The surface this binder covers is a mixed one: two stretches of helix, a run of strand and the loops between them. Greasy side chains sit close to acidic, basic and amide ones, so a good binder has to match each patch with the right chemistry. The target is an antibiotic biosynthesis monooxygenase from Actinomycetes, possibly one domain of a longer protein, and the binder is a nanobody.

Target sequence: MPTVVATIWPKAEHRQAVVDVFRAVVPKVHEEDGCELYALHEADDRLVLVEQWTSGDALQAHLDGPTIVELNAGLNGRTERQADVVIMSPVPLGDPGKGVVVG

Starting nanobody: EVQLVESGGGLVQPGGSLRLSCAASGFTDSTGSMAWFRQAPGKEREGVSGINSKNGATYYADSVKGRFTISSDNAKNTVYLQMNSLRPEDTAVYYCARLDLEKDRGSYRLFVWYWGKGTLVTVSS

In silico complex, binder last:
Amino acid sequence: MPTVVATIWPKAEHRQAVVDVFRAVVPKVHEEDGCELYALHEADDRLVLVEQWTSGDALQAHLDGPTIVELNAGLNGRTERQADVVIMSPVPLGDPGKGVVVG
Amino acid sequence: EVQLVESGGGLVQPGGSLRLSCAASGFTDSTGSMAWFRQAPGKEREGVSGINSKNGATYYADSVKGRFTISSDNAKNTVYLQMNSLRPEDTAVYYCARLDLEKDRGSYRLFVWYWGKGTLVTVSS
């Protein structure tokens, strides 16, 4: 069950436009098979997605899917740098409700 | 050397049709997402349509849904944009683009765009 952290670095003048792209895309991602979590978070100078997928195959289908094209089309020209994507495996420790990312 | 070469642009009257082509060459992998963008004078470049050549999944901007159709011919490494019911607001330079997931080390990934030089579409009476 892969966990993903994706960081997006919007240009200051485009921050709201980038959030609006996610407003359109996030509900579509939630309908994709194997999407357990796809949650946008906001920090001072960046946006961060925290994601959970049922399998590597489900994640790969998402990465090959139309929502990725739509998202990157909407972000093009609006970011300081390329999005940073880290694909991780959980290390379950302690309480199952606190020790893994849950959807 | 990688290249994306657009063709099929031109002048057409409102209500008319055009078919754009984009030939891709120099890529070591035929699996990637291809897209059409457009840029009208004085405006930002915007996404129009996209297709994943591996599984055929498609995307369309709301402004073109029902009028434009994207398709691919994997044997020719070519994507097409059929543009019907053209309107003056469709006037733009149309760019072919390819989105690749670059190789990385371990769990790190980068999405990279490659761009063609563009083909002009003018819709005018």

Numbering is sequential along the nanobody chain, not an antibody scheme. The structures are computed models, and every change in binding is likewise a prediction that nobody has measured. "The parent" means the best predicted design at that point. A mutant's edits carry forward only if it becomes the new parent.

Begin with F111L in CDR3, which swaps an aromatic ring for a smaller aliphatic side chain. The modelled pose of the starting design is too uncertain to say what F111 touches. For F111L, the model expects binding to fall, by a plain margin, so the parent keeps F111. The mutant's pose is just as uncertain, so there are no contacts to explain the drop.

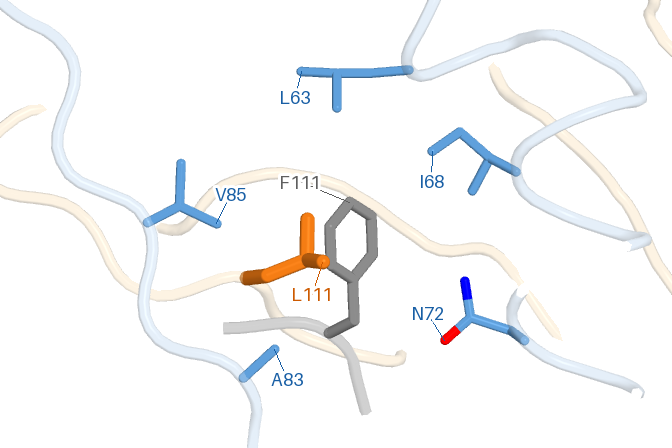
Close-up of F111L, with the old side chain in gray, the new one in orange and target residues including L63, I68 and N72 in blue. These views use one predicted model apiece and draw its polar contacts as dashes; the text goes by what most predictions agree on, which may be fewer bonds.

One position earlier in CDR3 is L110N, a greasy side chain traded for a polar amide. Again, the parent's pose gives no reliable contacts for L110. Curator note: with L110N in place, the binder plausibly binds the target far better, and this mutant becomes the parent. N110 now sits against the target's Q82, and the likely reason is that an amide suits a polar neighbour better than leucine does.

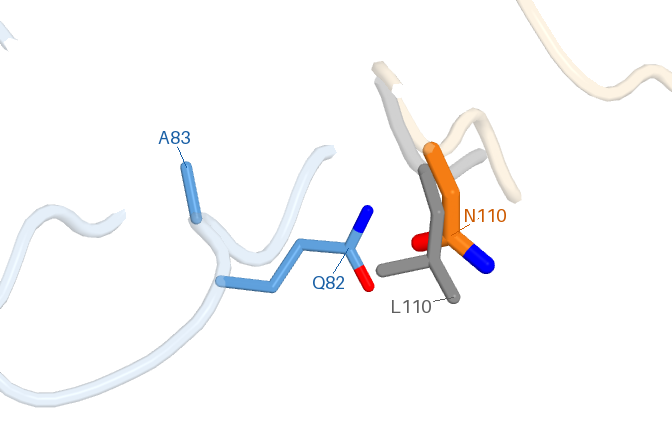
Close-up of L110N near target residues Q82 and A83.

With a usable pose in hand, look at L101 in CDR3, which rests against the target's L63. The edit is L101Y, a bulkier and partly polar ring. Introduce L101Y and what you get is a large predicted decline in binding, so the parent stays put. Y101 has no reliable modelled contacts. Tyrosine's extra size may be too much for the place where leucine met leucine.

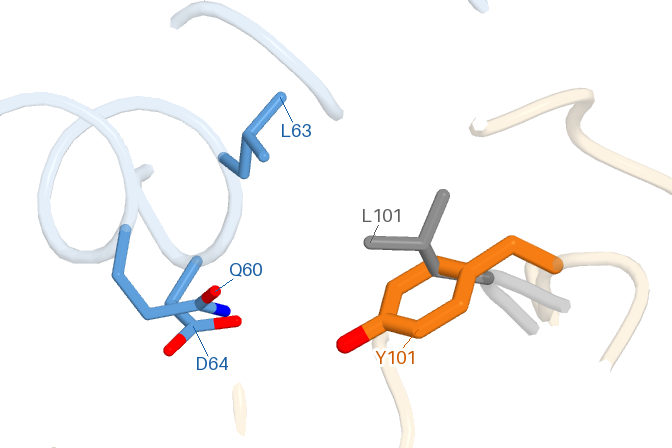
Close-up of L101Y near target residues Q60, L63 and D64.

Y108, also in CDR3, lies over the target's V86. The edit Y108G removes the whole side chain. The Y108G variant shows poorer predicted binding, a plain loss, and the parent is unchanged. G108 makes only slight contact with D84, V85 and V86. N110 gains a side-chain H-bond to the backbone of A83, but S107 loses both of its H-bonds to I87, and the binder's D104 ends up near D84, acid beside acid. Losing the ring's contact surface probably matters too.

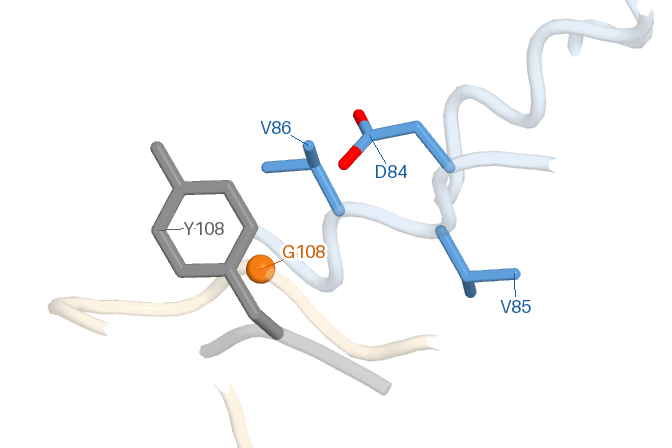
Close-up of Y108G near target residues D84, V85 and V86.

This mutant pairs S33T in CDR1 with L101N in CDR3. In the parent, S33 just brushes the target's V69, while L101 rests on L63. For S33T with L101N, the model expects binding to fall a long way, and neither edit is kept. Both new residues lack dependable contacts. A polar amide facing L63 is a plausible problem, but the pair can't be separated.

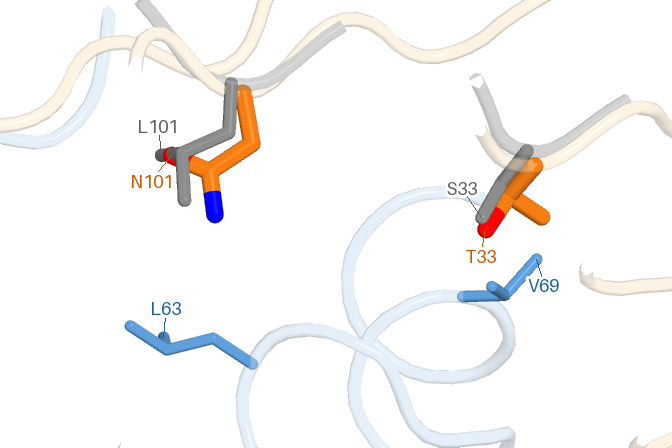
Close-up of S33T and L101N near target residues L63 and V69.

G50 in CDR2 also lies close to V69, with only light contact. The edit G50H puts a large, polar ring where there was no side chain. Curator note: with G50H in place, the binder plausibly binds the target much worse, and G50 stays in the parent. No reliable pose remains for H50, and the added bulk is the likeliest culprit.

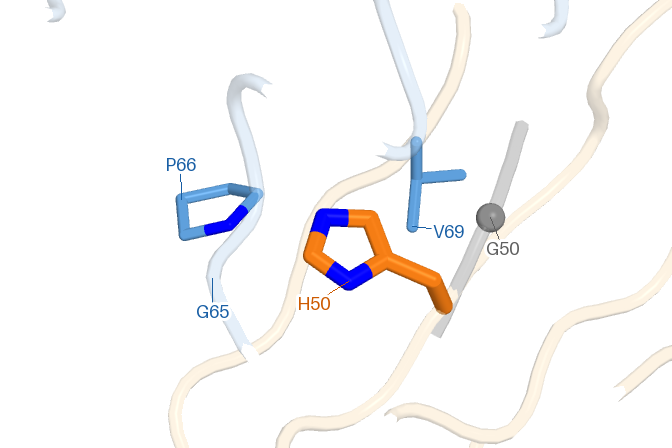
Close-up of G50H near target residues G65, P66 and V69.

Two edits arrive together here: N52Q in CDR2 and R109I in CDR3. N52 contacts D64 and has a side-chain H-bond to its backbone. R109 pairs backbone to backbone with V85 and lies against V85 and I87. Introduce N52Q and R109I and what you get is a predicted improvement in binding, a plain one, and the mutant becomes the parent. Q52 keeps N52's contacts. I109 keeps the backbone pairing and adds L63 to its greasy neighbours, though S107 loses its side-chain H-bond to I87. Isoleucine suits that nonpolar company better than a charged arginine, which may help, but the two edits weren't tested apart.

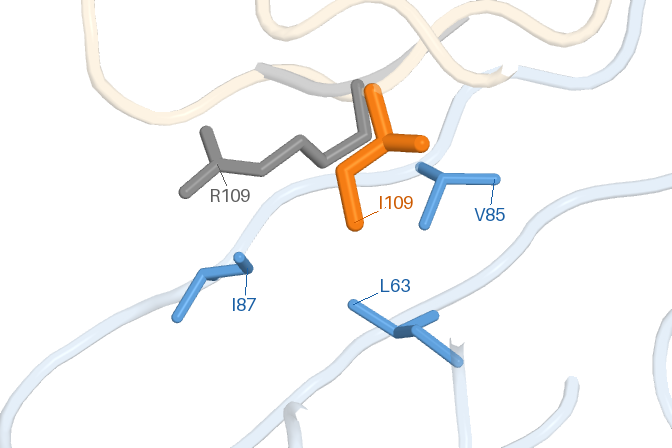
Close-up of R109I near target residues L63, V85 and I87.

A57 in CDR2 sits against the target's P66. The edit A57V keeps the side chain greasy but makes it larger. The A57V variant shows far poorer predicted binding, and the parent keeps A57. V57 still touches P66, so the listed contacts don't explain the loss; tight space is one possibility.

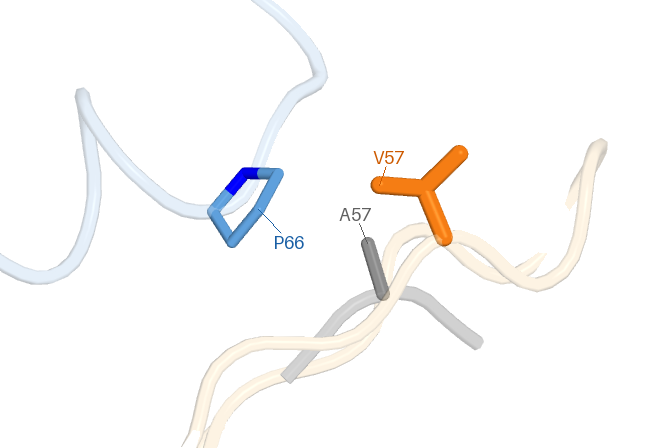
Close-up of A57V near target residue P66.

Y59, in CDR2, covers the target's V69 and E70. The edit Y59S cuts that ring down to a small hydroxyl side chain. For Y59S, the model expects binding to fall sharply, so Y59 remains. S59 only grazes P66, V69 and E70, and F111 trades its contact with I68 for one with V85. The missing aromatic surface is the probable reason.

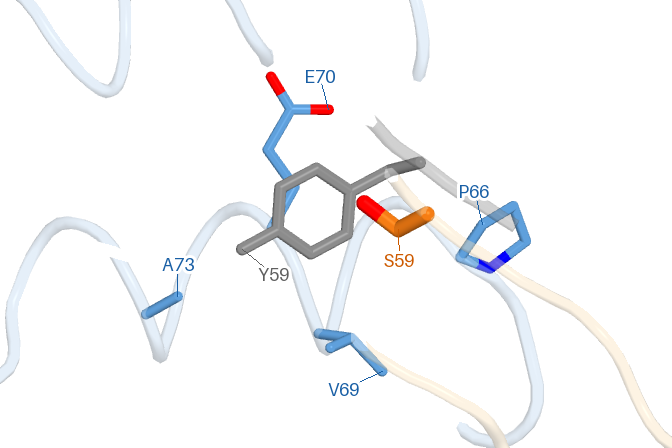
Close-up of Y59S near target residues P66, V69, E70 and A73.

Back at A57, still resting on P66, the edit is now A57G, which takes the side chain away. Curator note: with A57G in place, the binder plausibly binds the target better, by a plain margin, and it becomes the parent. G57 has less contact with P66 than alanine did, so contact alone can't account for the gain. Set beside A57V, it suggests that small size matters more here.

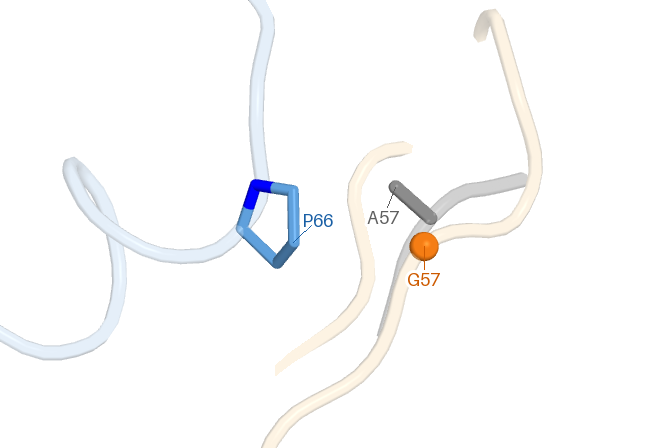
Close-up of A57G near target residue P66.

S33 still makes its light contact with V69. The edit S33D brings in a negative charge. Introduce S33D and what you get is a large predicted decline in binding, and the parent keeps S33. D33 actually makes fuller contact with V69, but a charged group next to a greasy valine is a poor match, which likely outweighs it.

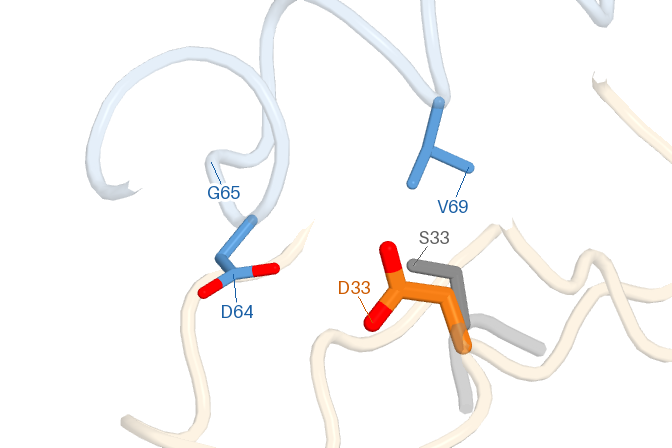
Close-up of S33D near target residues D64, G65 and V69.

The next mutant combines S33A, S107G and Y108R. S33 brushes V69, S107 pairs backbone to backbone with I87, and Y108 lies on V86. The S33A, S107G and Y108R variant shows better predicted binding, a plain gain, and becomes the parent. A33 keeps the light touch on V69, G107 keeps the backbone pairing, and R108 forms a salt bridge with D84. Q52 also gains H-bonds to the backbones of L63 and G65, plus contact with V69. Opposite charges at R108 and D84 offer a sensible reason, but no single edit can take the credit.

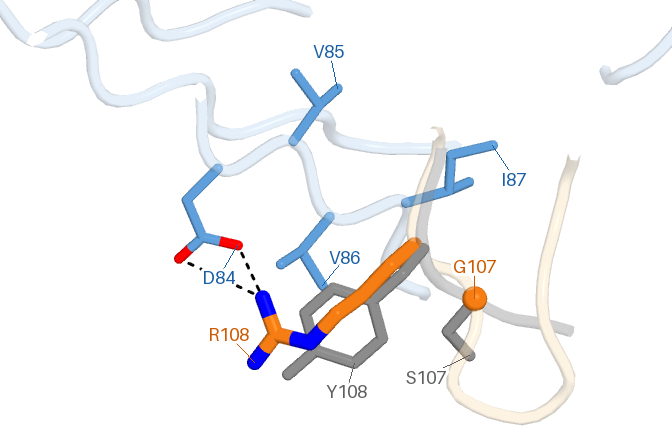
Close-up of S107G and Y108R near target residues D84, V85, V86 and I87.

G107 now holds that backbone pairing with I87 without any side chain. The edit G107L adds a large greasy one. For G107L, the model expects binding to fall heavily, so G107 stays. The mutant has no dependable pose and the pairing can't be seen in it. Bulk is the likely trouble, since serine and glycine both kept the pairing in earlier parents.

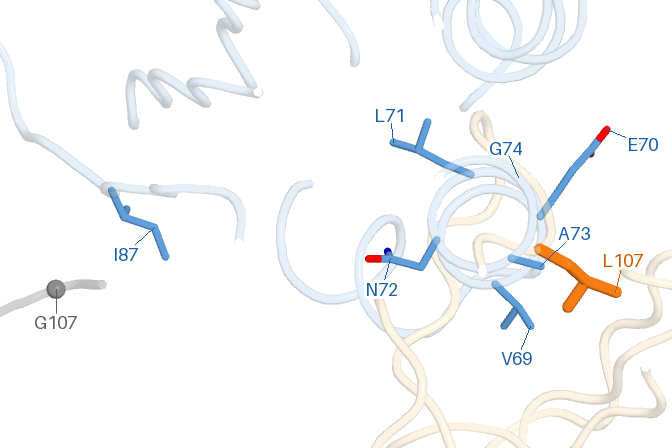
Close-up of G107L, laid onto the earlier design's pose, near target residues including V69, N72, A73 and I87.

Three edits come next: T58F in CDR2, with I109P and F111Y in CDR3. T58 grazes P66. I109 contacts L63, V85 and I87 and pairs with V85's backbone, while F111 covers I68 and N72 and makes a backbone H-bond to Q82. Curator note: with T58F, I109P and F111Y in place, the binder plausibly binds the target far worse, and the parent is unchanged. F58 still only grazes P66. Y111 keeps F111's contacts and adds an H-bond to L63's backbone, and N110 touches Q82. However, P109 loses L63 and the V85 pairing, and Q52 loses its H-bonds to L63 and G65. Proline has no backbone N–H to offer, a likely contributor, though the trio hides each edit's share.

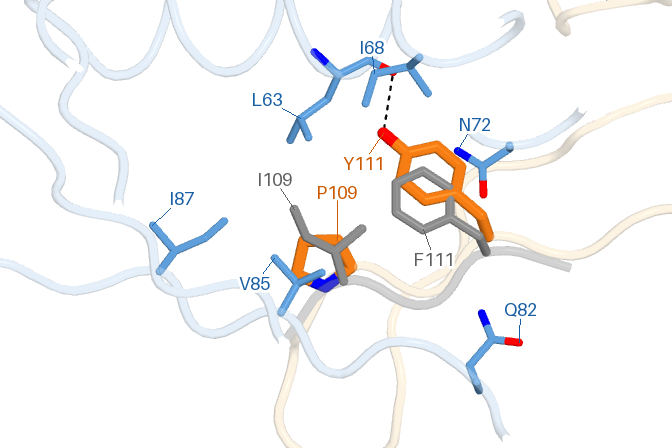
Close-up of I109P and F111Y near target residues including L63, I68, Q82 and V85.

W113, towards the end of CDR3, covers the target's N72 and A73. The edit W113L replaces the large ring system with a smaller aliphatic side chain. Introduce W113L and what you get is a steep predicted decline in binding, so the parent keeps W113. L113 has no reliable contacts, and the loss of broad aromatic surface probably explains much of it.

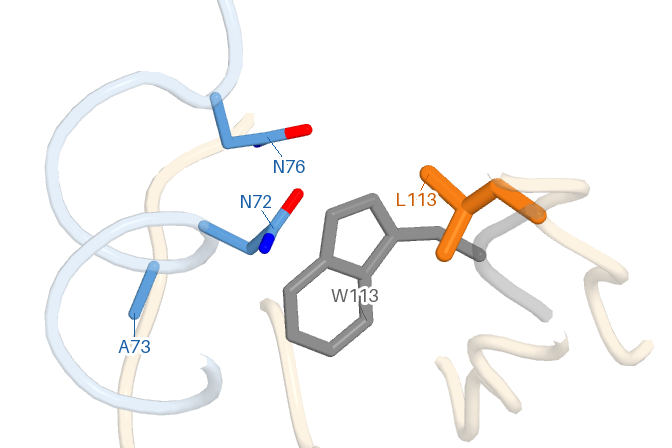
Close-up of W113L near target residues N72, A73 and N76.

This mutant carries D29F in CDR1 with L101I and K103I in CDR3. D29 has no steady contact with the target, L101 rests on L63, and K103 makes an H-bond to Q60. The D29F, L101I and K103I variant shows better predicted binding, a plain gain, and becomes the parent. F29 still makes no steady contact and I101 stays on L63. I103 gives up the Q60 H-bond for contact with L63 and I87, while Y59 picks up A73. A greasy side chain suits L63 and I87, which may help, but the three edits aren't separated.

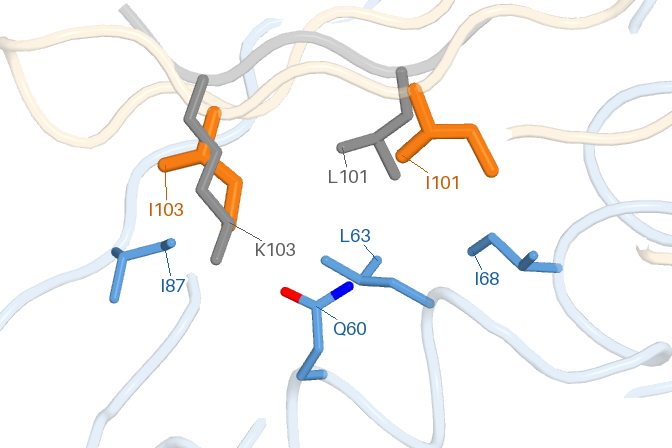
Close-up of L101I and K103I near target residues Q60, L63, I68 and I87.

That D29F, L101I and K103I mutant is the best design overall, with all the kept edits on board. It is predicted to bind far better than the starting nanobody, and its modelled interface is confident.

Final nanobody: EVQLVESGGGLVQPGGSLRLSCAASGFTFSTGAMAWFRQAPGKEREGVSGIQSKNGGTYYADSVKGRFTISSDNAKNTVYLQMNSLRPEDTAVYYCARLDIEIDRGGRINFVWYWGKGTLVTVSS

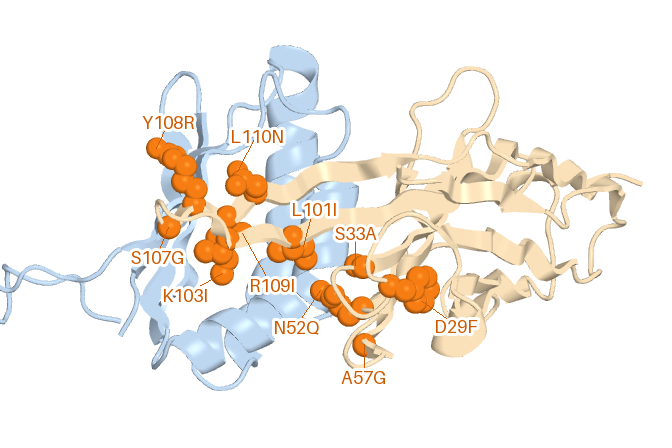
The whole final complex, with the target in pale blue, the binder in pale orange and side chains that differ from the start as orange spheres.

So what does this target seem to want? The predictions favor a greasy CDR3 core over L63, V85 and I87. Leucine or isoleucine fits at 101, while tyrosine fails there and asparagine failed alongside S33T. Isoleucine at 103 and 109 looks suitable, but both arrived in combinations. Keep 107 small, so that its backbone can pair with I87, and avoid proline at 109, with some doubt because it was tested in a trio.

Aromatics matter at 59 and 113, where cutting them down costs a lot, and F111 beats leucine. Asparagine at 110 is the clearest single gain. At 108, tyrosine beats glycine, and arginine opposite D84 is promising but unproven by itself. In CDR2, glycine at 57 is favored over alanine and valine, histidine at 50 is best avoided, and glutamine at 52 reaches the backbones of L63, D64 and G65. At 33, stay small and uncharged near V69. The final model also shows K54 paired with D64 and E44 with R78, opposite charges worth keeping, though neither position was varied.